# Minibinder variants against a Vibrio DUF4145 domain-containing protein

The target is a DUF4145 domain-containing protein from Vibrio.

Target sequence: MKEEIEKTTILMAQLNKACSLHNSREYFASITLAGCAESLSEELLTSKDEESYNSFFESVIRKLAEIRGKNSPSKRDILRGKNRVRNSFKHHSKGDSDTITLDMKHESLILIMSALENYSRLGFEQTPVMERFVKRNR

Starting binder sequence: PTYVEELAEEAEELLAKVAEIDPEGGIVAEAVAADVRRRVREALREGKKKRAEIILEIFLLDLRDFIAFLRSE

This is the structural model for those sequences.
């Protein structure tokens, strides 16, 4: 039987499960779902002409290089973690390394928190699962 | 102190540490901090305490990553 499902229902489910998986140290699955939630929430905000979470690291590193008189690194070169990890978990092109090096707990945490900021910007209240996640990972 | 106030105090401590490690890094981090403080105030004015907490939590994660970056140079 087909069902009509709001994308915000999907977002909430992805985030709740990502939080639970992180707390259970299932970081592969948590990173995957949190990445999906982050992308969906960003696109929902963009469709409403609203700002999503902006990368601190990209902004600061680029500005610091400018202050020091160095050439600014490209946006691609200074984008850390988020897109690189998520893309490596889903894709493999000819010539790509067969391995990836990352701090799985940290990457999972960053992705979940980024998605939670977008989720909050969309106007939603944290679920109990989300609240417990934030409290536990202070 | 409230949880938001605890997070803000920790952020100020990390900002001071950034400036101690790299004064120019401190200047850039302070510019971002000004925007973070504005967004936190706006969230609190709207009664969105949980949003203010998330904004600060992410900022703390970013500051810790930035400190690690500066120390690796």
């Amino acid at each position: 039987m087909k069902e009509e499902i709001e994308k915000t229902t999907i977002l909430m489910a992805q985030l709740n499960k990502a939080c639970s998986l992180h707390n259970s140290r299932e970081y592969f699955a948590s990173i995957t779902l949190a990445g999906c939630a982050e992308s969906l929430s960003e696109e929902l905000l963009t469709s409403k002409d609203e700002e999503s979470y902006n990368s601190f690291f990209e902004s600061v590193i680029r500005k610091l290089a400018e202050i020091r008189g160095k050439n600014s690194p490209s946006k691609r070169d200074i984008l850390r973690g988020k897109n690189r990890v998520r893309n490596s978990f889903k894709h493999h092109s000819k010539g790509d390394s067969d391995t990836i090096t990352l701090d799985m707990k940290h990457e999972s945490l960053i992705l979940i928190m980024s998605a939670l900021e977008n989720y909050s910007r969309l106007g939603f209240e944290q679920t109990p699962v989300m609240e417990r996640f934030v409290k536990r990972n202070r | 102190p409230t949880y938001v106030e605890e997070l803000a105090e920790e952020a100020e401590e990390l900002l001071a540490k950034v400036a101690e490690i790299d004064p120019e890094g401190g200047i850039v981090a302070e510019a971002v901090a000004a925007d973070v403080r504005r967004r936190v105030r706006e969230a609190l004015r709207e009664g969105k305490k949980k949003r203010a907490e998330i904004i600060l939590e992410i900022f703390l994660l970013d500051l810790r990553d930035f400190i690690a970056f500066l120390r690796s140079e």

All structures and binding outcomes here are computed predictions, not measurements.

## Design 1: F69Y

F69Y is predicted to improve binding over the starting design. In helix 3 of the binder, F69 rests against target I61, while tyrosine reaches both I61 and F57. Binder I55 also gains contact with target E117, and binder L61 with target I110. Keeping the ring while covering more hydrophobic surface may explain the gain, since no hydrogen bond is seen for the new hydroxyl. F69Y is carried forward.

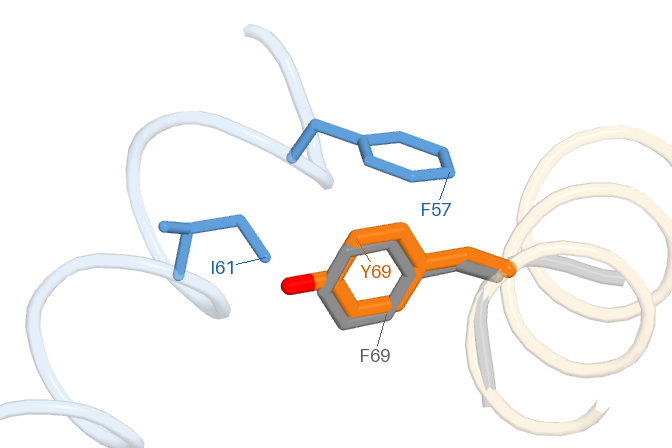
F69Y beside target F57 and I61, with the old side chain in gray, the new one in orange and target residues in blue. These views use one predicted model apiece and draw its polar contacts as dashes; the discussion ignores those that don't recur across predictions.

## Design 2: I58G

With I58G, the binder is predicted to bind far less tightly than design 1. Binder I58, in helix 3, lies against target Y53, M113 and E117, and the glycine variant cannot be placed reliably on the target. The interface as arranged in design 1 may depend on the packing this side chain supplies. The mutation is set aside.

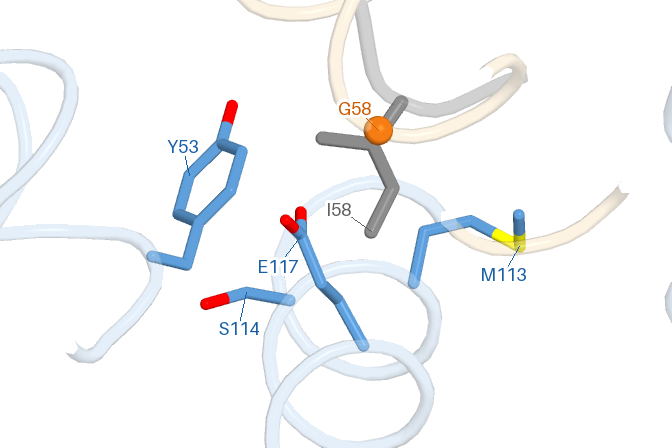
I58G with target Y53, M113, S114 and E117.

## Design 3: K50H

The K50H variant loses much of the predicted affinity of design 1. Binder K50, early in helix 3, touches target Q126 and forms a salt bridge with target E131. Histidine is shorter and mostly uncharged, but the variant has no dependable modelled complex, so the contacts cannot establish why it fares so poorly. Lysine stays.

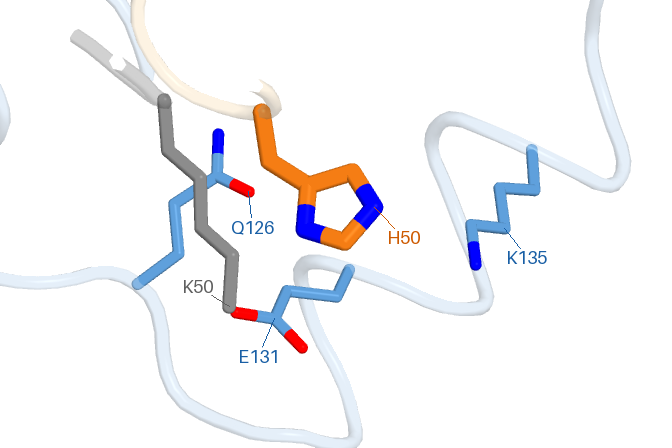
K50H with target Q126, E131 and K135.

## Design 4: D62F

When D62F is introduced into the best design so far, predicted binding is greatly improved. Binder D62, in helix 3, hydrogen-bonds to target Y53 but also holds a charge against the ring of target F56. Phenylalanine gives up the hydrogen bond and nestles among target F56, F57 and V60. An aromatic ring probably suits this nonpolar patch better than a carboxylate, which is costly to strip of water.

The binder also shifts on the target. Its Y3 meets target K135, its E10 pairs with target R138, and its E24 settles against target R68. Binder R39 leaves both a salt bridge with target E117 and the like charge of target R121, while binder R51 stops packing against target S120. D62F is carried forward with F69Y.

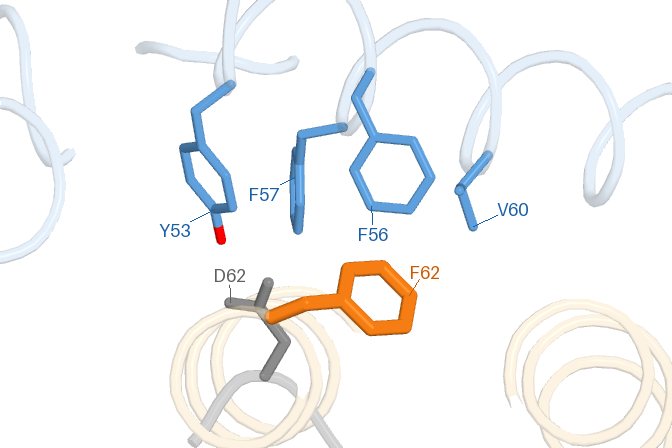
D62F with target Y53, F56, F57 and V60.

## Design 5: L7R

L7R makes essentially no difference to predicted binding relative to design 4. Binder L7, in helix 1, only grazes target R138. Arginine packs against that residue but brings like charges together. The salt bridge from binder E10 to target R138 disappears, while binder D65 gains one with target K82. These changes may offset each other, and leucine is retained.

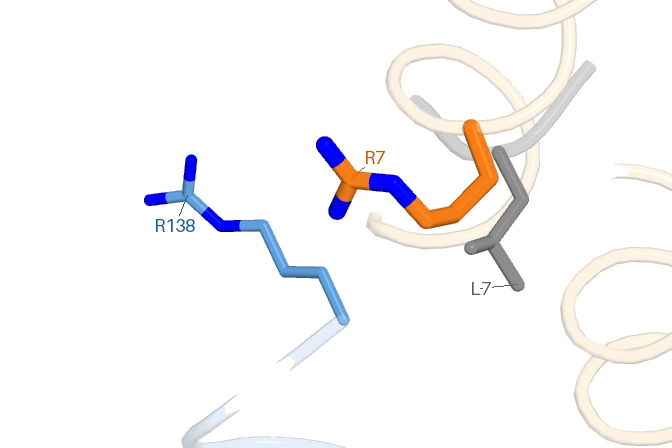
L7R with target R138.

## Design 6: D22W

With D22W, the binder is expected to hold the target far less tightly. Binder D22, in the loop before helix 2, forms a salt bridge with target R68. Tryptophan instead lies against target L64 and R68, and the binder shifts. Binder I54, I58 and L61 gain contacts with target V134, M113 and I110, respectively. However, binder Y3 leaves target K135, and binder E10 and E24 lose their respective salt bridges to target R138 and R68.

A bulky ring in this loop seems to cost more in displaced interactions than it returns in packing. Design 4 remains the best design so far.

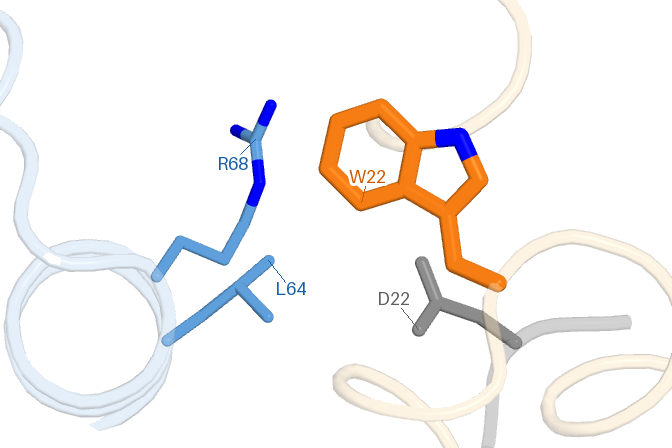
D22W with target L64 and R68.

## Design 7: R64D

The R64D variant keeps about the same predicted affinity. Binder R64, in helix 3, makes only marginal contact with target R138, and aspartate has no persistent partner on the target. Reversing the charge near an arginine could create an attraction, but the short side chain probably sits too far away. The mutation is not kept.

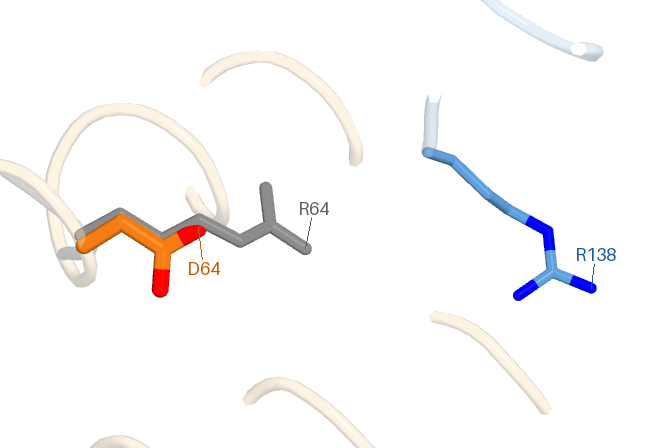
R64D with target R138.

## Design 8: Y69A

When Y69A is made in the best design so far, modelled binding is greatly weakened. The ring of binder Y69 covers target F57 and I61, which alanine's methyl group scarcely reaches. Binder E24 also loses its packing against target R68. Together with design 1, this suggests that position 69 needs a large side chain to span the gap to the hydrophobic patch. Tyrosine stays.

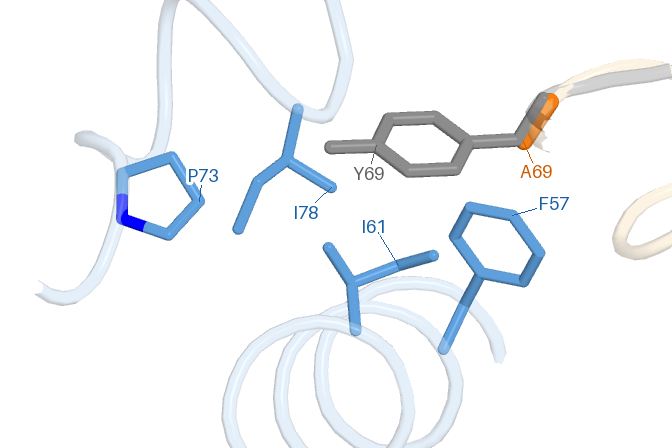
Y69A with target F57, I61, P73 and I78.

## Design 9: F66L

F66L is predicted to have little effect on binding. Binder F66, in helix 3, sits against target V60, I61 and L64, whereas leucine only brushes target F57 and I61. A salt bridge appears between binder D65 and target K82. That pairing, or the neighboring binder rings of F62 and Y69, may make up for the thinner packing. Phenylalanine is retained.

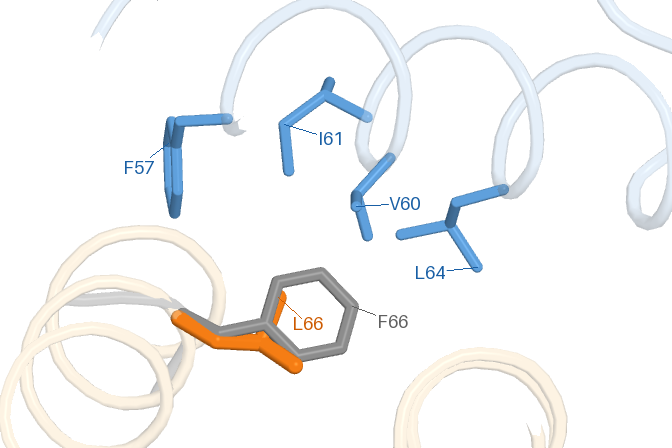
F66L with target F57, V60, I61 and L64.

## Design 10: E73D

With E73D, the binder is computed to bind about as tightly as before. E73, the binder's last residue, forms a salt bridge with target R68. Aspartate keeps the charge but is a methylene shorter and hardly reaches the arginine. This terminal bridge seems dispensable, perhaps because binder D22 and E24 also pair with target R68. The mutation is not adopted.

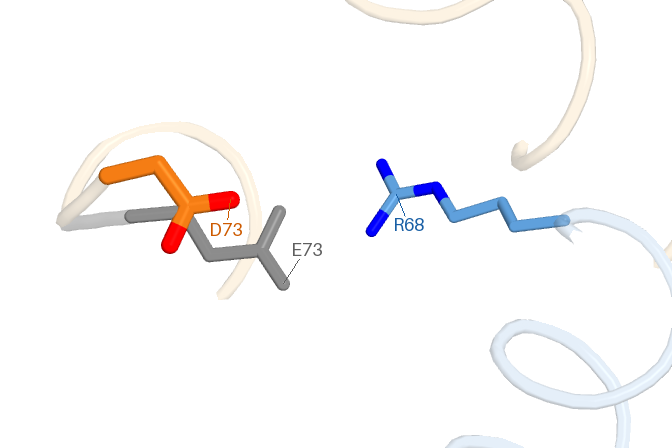
E73D with target R68.

## Design 11: K50D

The K50D variant roughly matches design 4 in predicted affinity. The salt bridge from binder K50 to target E131 is lost, and aspartate makes no lasting contact with the target, while binder D65 gains a bridge to target K82. Tolerance of a reversed charge argues that the pairing with target E131 matters little here. It also cautions against blaming the K50H result, obtained before D62F, on lost charge alone. Design 4 is still the best design so far.

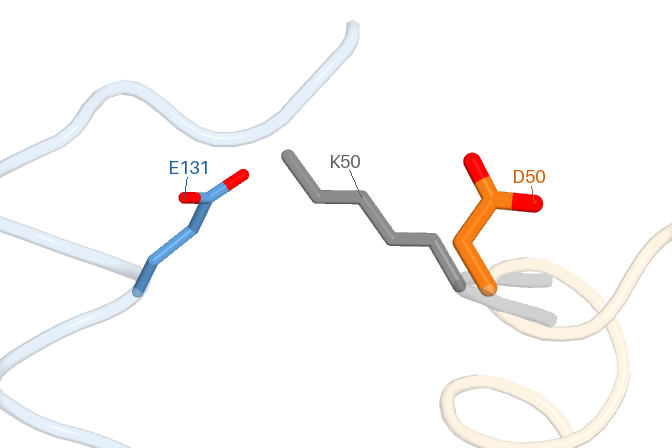
K50D with target E131.

## Design 12: I58G

When I58G is introduced into the best design so far, which now carries D62F, predicted binding is greatly improved. Here binder I58 leans only on target E117, without the contacts to target Y53 and M113 that it has in design 1. Glycine retains just a faint contact with target E117.

Designs 2 and 12 differ only by D62F, so the effect of I58G depends on that mutation. Once binder F62 anchors the shifted interface, removing a branched, nonpolar group beside a target glutamate may let helix 3 sit more comfortably. The contacts alone do not explain the size of the gain, especially as glycine usually destabilizes helices. I58G is carried forward with D62F and F69Y.

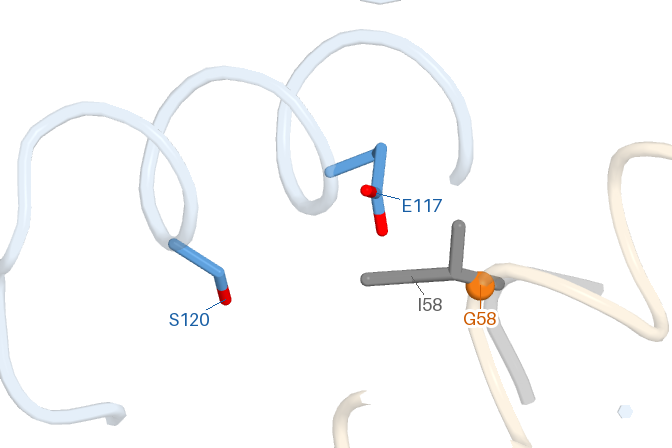
I58G with target E117 and S120.

## Design 13: K50M

K50M is expected to make no real difference to binding relative to design 12. Methionine has roughly the reach of lysine without its charge, and the salt bridge from binder K50 to target E131 gives way to a glancing contact. As with K50D, the bridge appears unnecessary in a binder carrying F62. Lysine is retained.

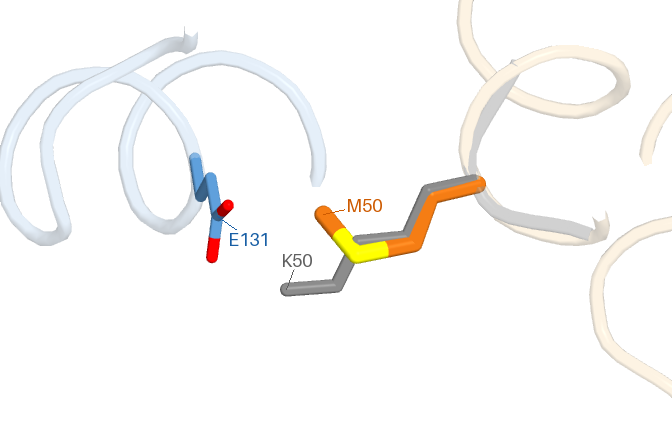
K50M with target E131.

## Design 14: D22N

With D22N, the modelled binder holds the target about as tightly as design 12. Asparagine replaces the salt bridge between binder D22 and target R68 with a hydrogen bond to the same residue. Set beside D22W, this suggests that a small polar side chain matters more in this loop than a formal negative charge. Aspartate stays.

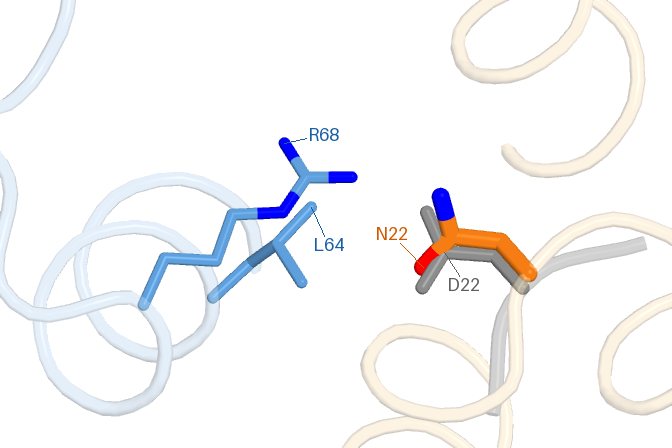
D22N with target L64 and R68.

## Design 15: E6Y

The E6Y variant shows little change in computed affinity. Binder E6, in helix 1, forms a salt bridge with target R138. Tyrosine lies against that arginine instead, and binder L7 loses its contact there. Aromatic rings can associate favorably with arginine, so this may be an even exchange of interactions. The mutation is not carried forward.

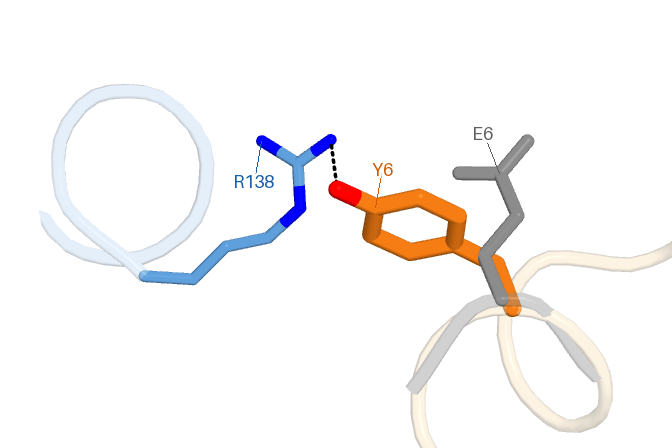
E6Y with target R138.

## Design 16: I67K

When I67K is added to the best design so far, predicted binding is left essentially unchanged. Position 67 of the binder lies in helix 3, and neither isoleucine nor lysine makes a sustained contact with the target. The new charge is probably tolerated because it stays out of the interface. Isoleucine is kept.

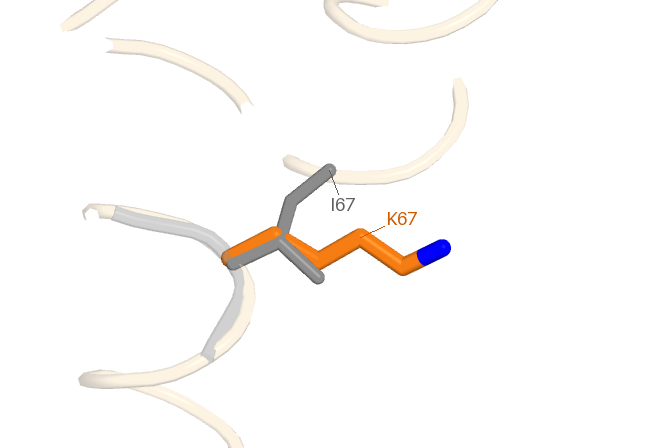
I67K on the binder, with no target residue near enough to be drawn.

## Design 17: E57Q

E57Q has no appreciable effect on predicted binding. Binder E57, in helix 3, rests on target V134. Glutamine, nearly the same shape but neutral, preserves that contact and adds a hydrogen bond to target Q126. The new bond may do little more than replace hydrogen bonds to water. Glutamate is retained.

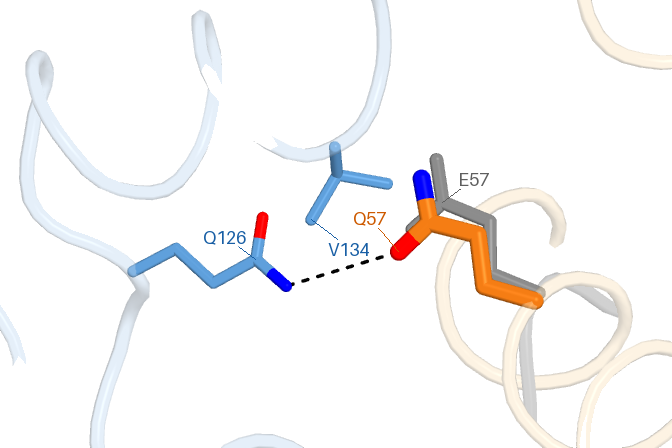
E57Q with target Q126 and V134.

## Design 18: R64A

With R64A, the binder is predicted to bind about as tightly as design 12. Binder R64 only skims target R138, and alanine makes no consistent contact with the target. In agreement with R64D, this side chain appears to contribute little to the interface. The mutation is not kept.

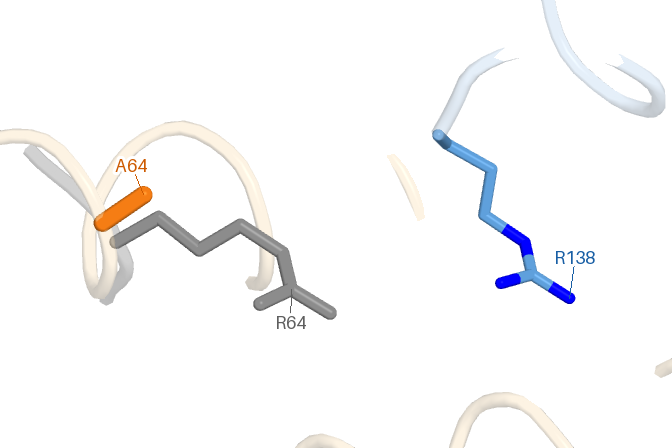
R64A with target R138.

## The final design: I58G, D62F and F69Y

Design 12 ranks best overall. Its interface is modelled with confidence, and its predicted binding is far better than that of the starting design.

Final binder sequence: PTYVEELAEEAEELLAKVAEIDPEGGIVAEAVAADVRRRVREALREGKKKRAEIILEGFLLFLRDFIAYLRSE

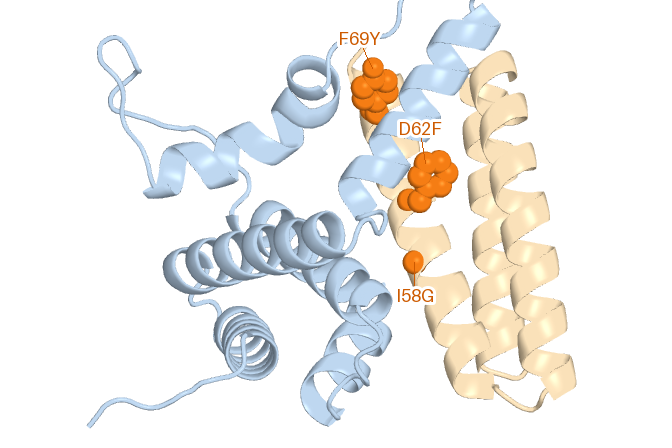
The whole final complex, with the target in pale blue, the binder in pale orange and the mutated positions I58G, D62F and F69Y as orange spheres.

## What this target wants from a binder

The predictions favor large nonpolar side chains on binder helix 3, covering the helical patch of target F56, F57, V60, I61 and L64. The clearest preferences are phenylalanine over aspartate at binder position 62 and tyrosine over phenylalanine or alanine at 69. Position 66 accepts either phenylalanine or leucine. Binder V28, V32 and L61 add further packing, and binder D65 makes polar contacts with target Y53 and K82, though none of these positions is varied here.

At binder position 58, the predictions favor glycine when F62 is present and isoleucine when D62 is present. A mutation's ranking is therefore worth checking again after the binder shifts on its target.

Around the hydrophobic patch, binder D22, E24 and E73 face target R68, while binder Y3, E6, L7 and E10 gather at target R138. The predictions favor a small polar residue at binder position 22, either aspartate or asparagine. In designs carrying F62, the salt bridges at binder positions 6, 22, 50 and 73 can each be given up individually at little predicted cost, and the mutations tried at 7, 57, 64 and 67 change little.

The changes the predictions argue against are a bulky ring at binder position 22, a carboxylate at 62 and truncation at 69. Histidine at 50 also warrants caution, although its large predicted loss is unexplained and it is tested only in a binder carrying D62.